# Reading a minibinder's interface, mutation by mutation

The starting design is a 68-residue, three-helix minibinder modelled against a probable bacterial inosine/xanthosine triphosphatase. It sits on the target mainly through its second and third helices and the loop between them.

Target sequence: MEVVVASQRKVWVVVASQNPVKQEAVRRAFRRAFPQAVLRVEGVAVPSGVSAQPVGDAETRRGARQRAERARQAVPQADFWVGLEGGVAWQGEDLFSFAWVAVLRNDGVWGEARTAAFALPPRVVAFLREGLELGEADDRVFGEHNSKQKMGAVGLLTDGLIDRTTLYEHALVLALIPYGARWQQAQ

Starting binder: SEFEELFEDYLDDLDIGGEGEAYERARAAVATAVRLLEAAANGDDTSKVSVPEYLTEDDLLKAIASAI

Modelled complex:
Amino acid sequence: MEVVVASQRKVWVVVASQNPVKQEAVRRAFRRAFPQAVLRVEGVAVPSGVSAQPVGDAETRRGARQRAERARQAVPQADFWVGLEGGVAWQGEDLFSFAWVAVLRNDGVWGEARTAAFALPPRVVAFLREGLELGEADDRVFGEHNSKQKMGAVGLLTDGLIDRTTLYEHALVLALIPYGARWQQAQ
Amino acid sequence: SEFEELFEDYLDDLDIGGEGEAYERARAAVATAVRLLEAAANGDDTSKVSVPEYLTEDDLLKAIASAI
């Protein structure tokens, strides 16, 4: 009796960032969504001059898509291209932090999602509106800080309950919805 | 230093590499944003966070967005 070994699909994913946190989040999300795939996840630097200030939800989403498109231009042979863009948006007097993630498959199908958004502390907002004038006399290099702050604002403000990697990963899993069988069935 | 290593990941997100005025401006913005977030999280007085005069609200918004 001949033993049949199932073929595993090789999947090459290019992330529009050299940032290891973003690459790891992409790796985790694709591993979960395509558990039978042999993944190759690589980062690339995107050309300068494509980033916009990502203030506003629509602007941040557009930035994420542009990063994915630039990654496709840099490595056109990949199976997927991924852009991640952090952003902030005003809702009244509150400032919210979030990120958009954009996945482009080599057939042109987009998958997109936004992270959960969270309000920044009022004192951070007050600093943005008033505190810039307070630093005029101190243009010195800031002092040493020995803490490794891999958690970002989300990790710092949640005391480690959610970090940047897991925040991105959750959004990326949602962005992969269009590539799943259930989505195809629902069309 | 560890300070510089901490910020390299955030600076990559701002699409600013190498040396020069743009790099130093971005580095100052990220350092200010991180100190601001830490002060707020610790209950410290955020009005005492030092900021270079040349930084704008837009610089800090970009840095905070990057430091999610």

Binder residues L36, V49, V51 and L60 gather around the target's F127, while the binder's terminal I68 nestles among target residues F98, F118, L167 and Y168. All structures and binding outcomes here are computed predictions, not laboratory measurements. Each design is made from, and compared with, the best so far, called the incumbent.

## 1. R35L

What happens when R35L puts a leucine on helix 2? The design ranks higher and becomes the incumbent. Leucine keeps arginine's contact with target F142 and adds H145, plausibly because a nonpolar side chain suits these rings. Helix 1 also gains contacts, including a salt bridge from binder E5 to target R164, so the benefit may not be local.

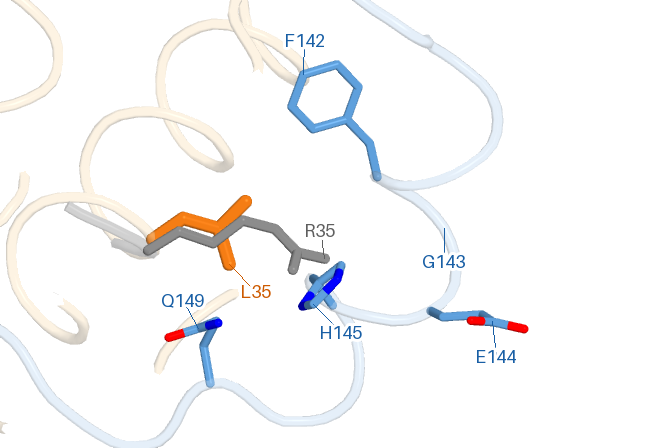
R35L, with the old side chain in gray, the new in orange, and target residues including F142 and H145 in blue. Each close-up shows one of several predicted models, with close polar atoms joined by dashes; the text goes by what most predictions agree on, which may be fewer bonds.

## 2. E38R

How does the charge reversal E38R fare on the same helix? Computed binding goes down, so E38 stays. Glutamate hydrogen-bonds to target Q149, whereas arginine pairs with target E144, and binder L35 loses touch with H145. In this setting, the new salt bridge apparently fails to repay those losses.

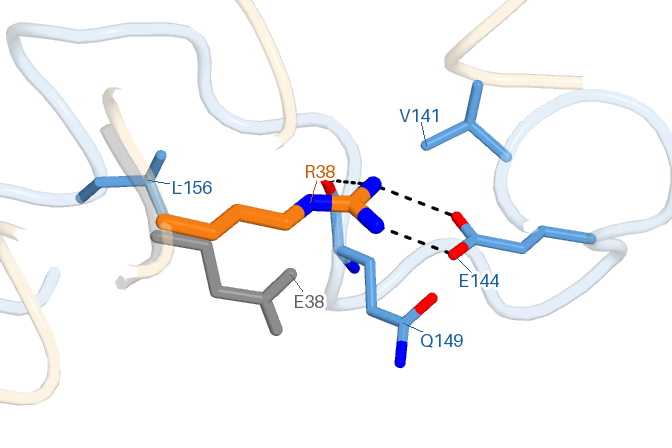
E38R beside target V141, E144, Q149 and L156.

## 3. E53S

Does it matter if E53S removes a charge from the loop before helix 3? The ranking is about the same, and the incumbent stands. Glutamate lies near the like-charged target E136, while serine hydrogen-bonds to target D139. The exchange looks favorable, so the contacts do not explain the tie.

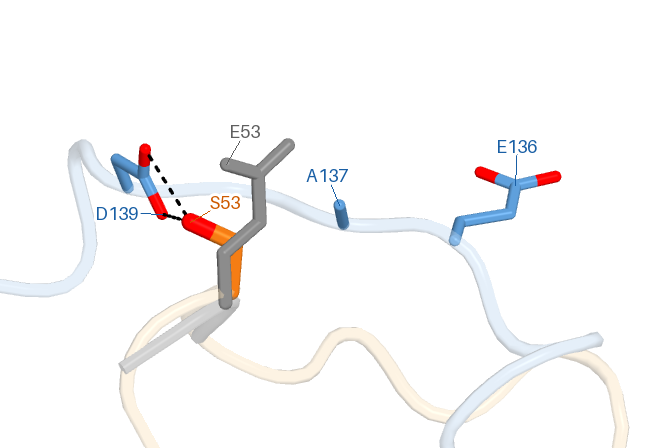
E53S with target E136, A137 and D139.

## 4. D12E, L14H, A67M

What follows from D12E and L14H on helix 1, with A67M on helix 3? Together they are predicted to stabilize the complex, and all are carried forward. The longer E12 keeps a hydrogen bond to target S17 and reaches the backbone of Q18. H14 grazes target S48, where leucine had no lasting partner. M67 retains the backbone bond to target A153 and adds contact with G152. Any of these could contribute.

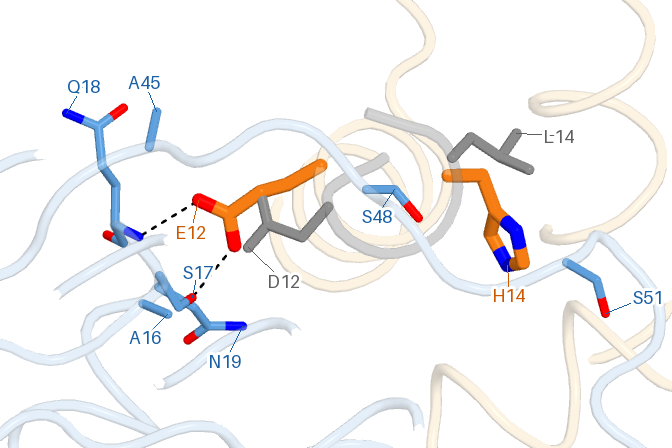
D12E and L14H near target S17, Q18 and S48.

## 5. E53S

Does E53S behave differently in this new background? Again computed binding hardly moves, and E53 remains. Here glutamate has no steady partner and serine only brushes target A137, suggesting that little depends on this side chain.

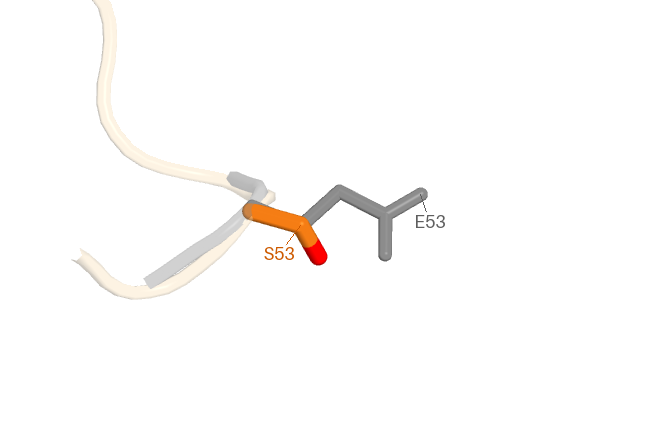
E53S, with no target residue near enough to draw.

## 6. A31L, V51L, E57H

What about A31L on helix 2, V51L in the loop and E57H on helix 3? This design ranks lower and is dropped. L31 meets target F142 as alanine did, and H57 turns glancing contacts into a hydrogen bond to the target's L128 backbone. However, binder positions 51 and 60 both lose target L132. Poorer nonpolar packing there may be the cost, though no mutation is isolated.

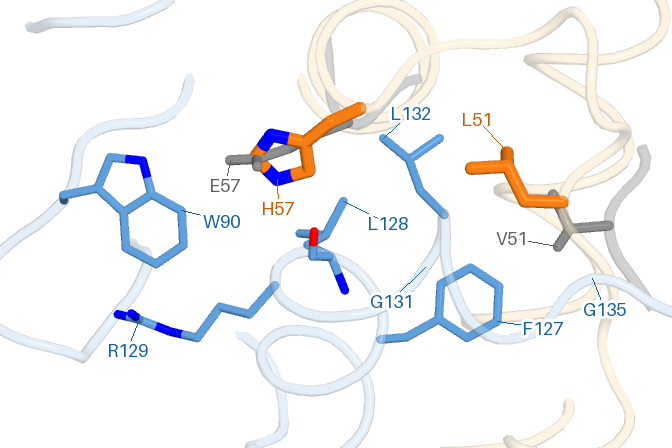
V51L and E57H around target F127, L128 and L132.

## 7. A65H

How does helix 3 respond to A65H? Computed binding falls sharply, and alanine stays. A65 lies against target P54 and G87, while histidine cannot be placed reliably, leaving no new contacts to interpret. A likely reading is that a ring is too bulky where the helix approaches the target's glycine.

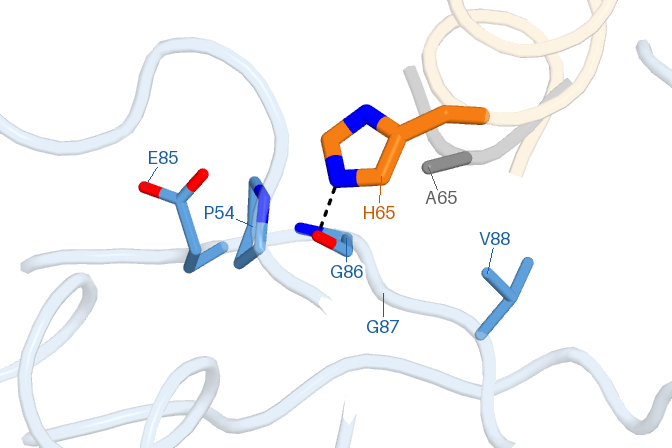
A65H by target P54, G87 and V88.

## 8. E2H, I64E, I68Y

What if E2H, I64E and I68Y alter both ends of the binder? The design ranks far lower and is discarded. H2 gains hydrogen bonds to the target backbone at K150 and M151. E64 still meets target L128, but now sets a charge against a nonpolar side chain. Y68 hydrogen-bonds to target T115 while bringing extra bulk into isoleucine's hydrophobic pocket. Charge burial, crowding or both could outweigh the new bonds.

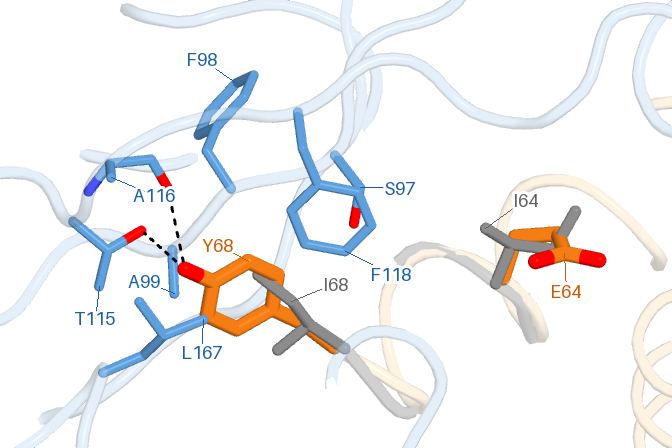
I68Y and I64E, with target residues including F98, T115, F118 and L167.

## 9. E5R, L36Y, K62P

Where do E5R, L36Y and K62P, one on each helix, lead? They are predicted to destabilize the complex greatly, so none is kept. R5 loses glutamate's light touch on target N19 and V21. Y36 keeps target F127 but gives up V124. P62 adds target Q53 to the contact with P54, yet proline lacks the backbone hydrogen that a helix normally uses. Helix distortion and lost packing are both plausible causes.

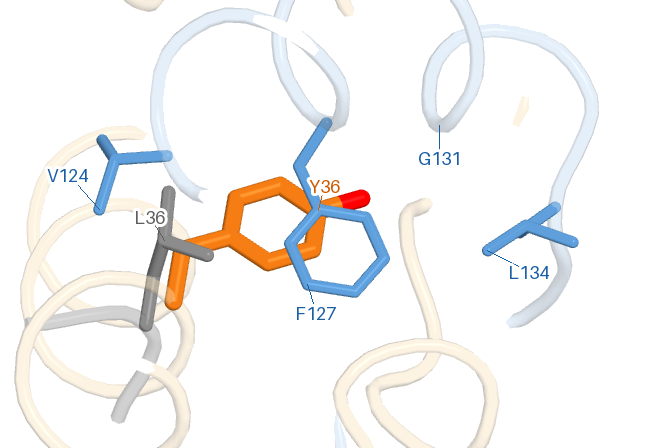
L36Y near target V124 and F127.

## 10. A40T, E57F, L60M

How do A40T on helix 2 and E57F and L60M on helix 3 combine? Computed binding drops, leaving the incumbent in place. T40 adds target V124 alongside P121, and F57 lies more fully against target W90, L128 and L132. But M60 retains only target L128, losing leucine's contacts with F127 and L132. The added surface may not make up for that lost fit.

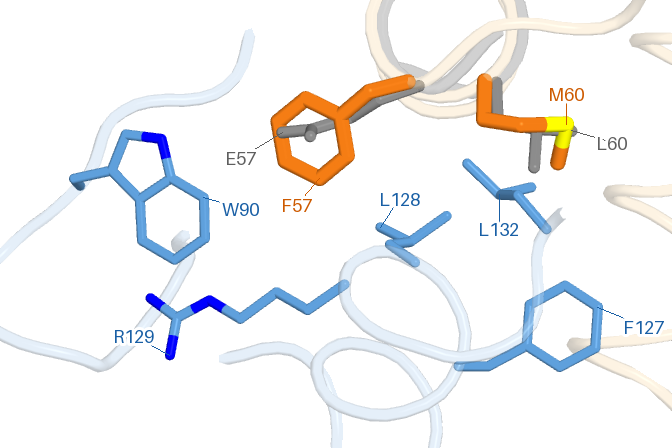
E57F and L60M among target W90, F127, L128 and L132.

## 11. E12D

What does reverting one earlier mutation, with E12D, do? The design ranks about level, and E12 is retained. Either acid hydrogen-bonds to target S17 and the Q18 backbone. This suggests that design 4 owes more to L14H, A67M or both than to the length of this side chain.

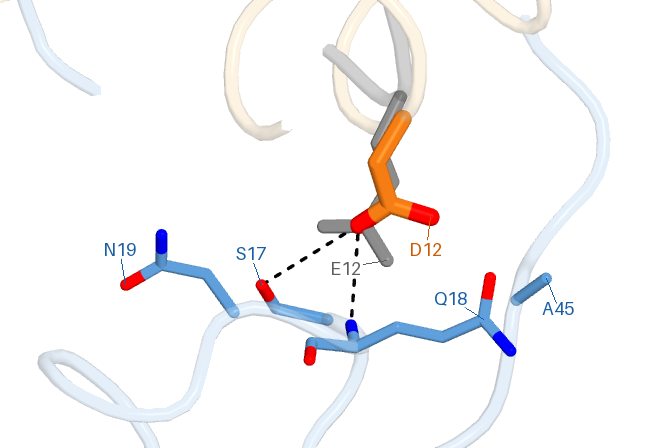
E12D beside target S17, Q18 and N19.

## 12. D9N, E12R, A31I

What happens when D9N and E12R change helix 1's charge, alongside A31I? The set ranks lower and is not adopted. N9 still touches target N19 but loses aspartate's salt bridges to K22 and R164. R12 rests against target Q18 without glutamate's hydrogen bonds. Although I31 adds target A137 and V141, the lost polar interactions probably matter more.

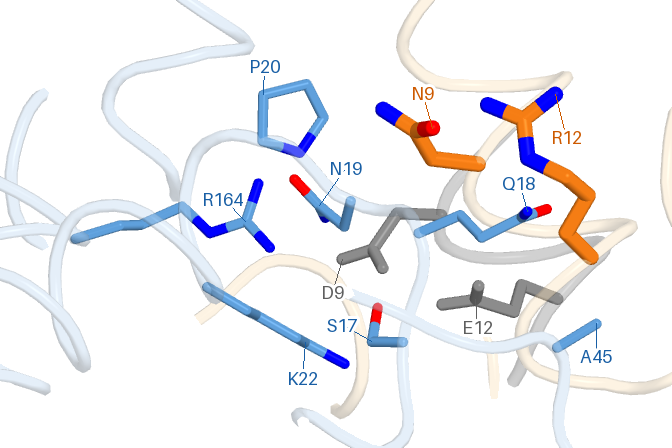
D9N and E12R with target S17, Q18, N19, K22 and R164.

## 13. A65E

How does a flexible, charged side chain fare in A65E? It is predicted to destabilize the complex severely, and A65 stays. Glutamate keeps target P54 and G87 and adds V88, but binder L61 loses target L95. Since histidine also ranks far lower, limited room is the simplest shared explanation.

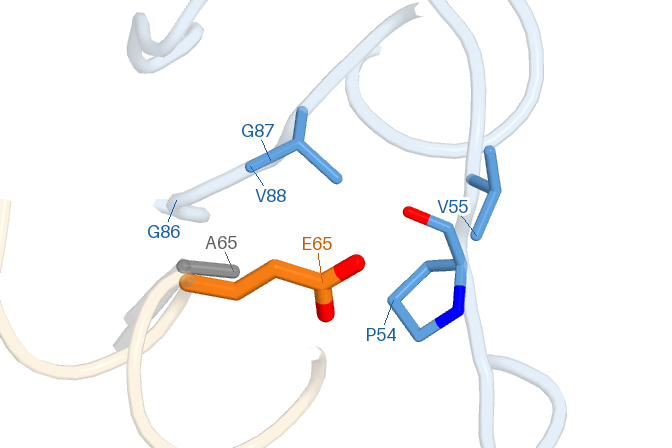
A65E against target P54, G87 and V88.

## 14. E12Y, S50N, M67W

What comes of E12Y, S50N and M67W together? Computed binding goes down steeply, and the incumbent holds. Y12 touches target Q18 but forfeits the acid's hydrogen bonds. In the loop, N50 meets target G135, where serine skimmed E136. W67 spreads across target Q149, G152, A153 and L156, while binder L37 loses A153 and binder D9 loses its salt bridge to R164. Tryptophan may displace its neighbors, but the causes cannot be separated.

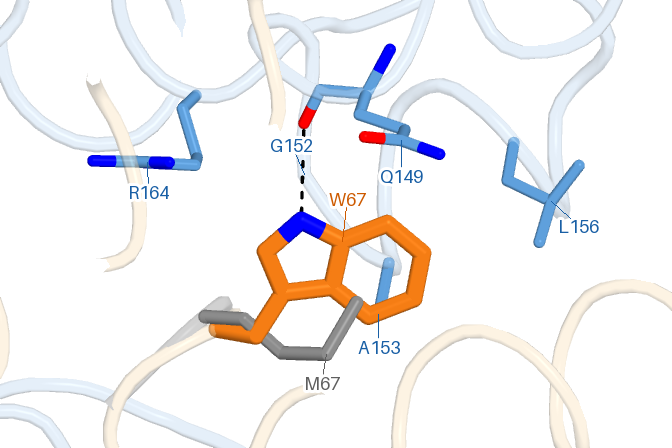
M67W among target Q149, G152, A153 and L156.

## 15. D13E, L35R, E38R

What if D13E on helix 1 accompanies L35R and E38R on helix 2? The design ranks higher and becomes the incumbent. E13 keeps the salt bridge to target K22 and lies more fully against R67. R35 trades leucine's contact with target F142 for a hydrogen bond to the D138 backbone. R38 replaces glutamate's bonds to target S147 and Q149 with bonds to the Q149 and K150 backbone.

Each arginine ranked below its alternative earlier, but both now have different partners. The changed background, their pairing or D13E could account for the gain.

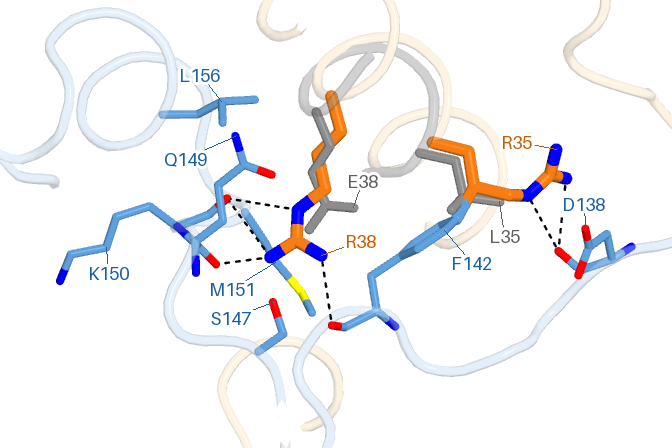
E38R and L35R near target D138, F142, Q149 and K150.

## What this target wants

Design 15 is the best overall and ranks far above the start. It carries D12E, D13E, L14H, E38R and A67M, with position 35 back at arginine.

Final binder: SEFEELFEDYLEEHDIGGEGEAYERARAAVATAVRLLRAAANGDDTSKVSVPEYLTEDDLLKAIASMI

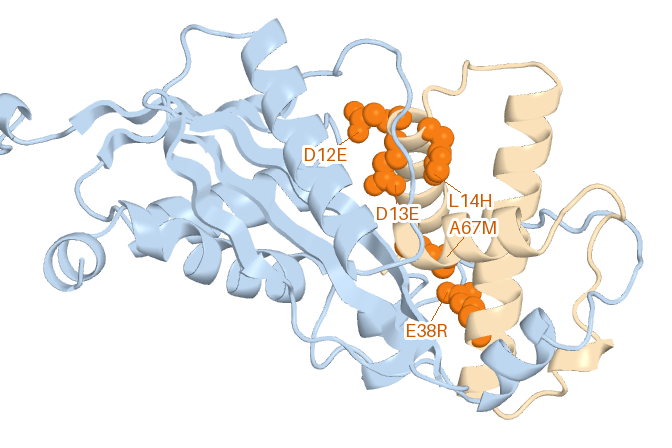
The final complex, with the target in pale blue, the binder in pale orange and side chains that differ from the start as orange spheres.

The predictions favor a nonpolar core of moderately sized side chains. Binder L36, V51 and L60 cover the target's V124, F127, L128 and L132 patch. Binder I68 fills the pocket lined by F98, F118, L167 and Y168, and the backbone of binder residues 67 and 68 bonds to target A153 and V154. Position 65 appears to need a small side chain, the clearest lesson from single mutations.

On helix 1, the predictions favor acids: D9 and E13 facing target K22, E5 and D9 facing R164, and either acid at 12 for S17 and Q18. Preferences at binder positions 35 and 38 seem to depend on context, while position 53 accepts glutamate or serine.

They disfavor bulk at binder position 65. More tentatively, because these mutations came in groups, they also disfavor large aromatics at 12, 36, 67 or 68, a charge at 64, proline in helix 3 and removal of helix 1's acids.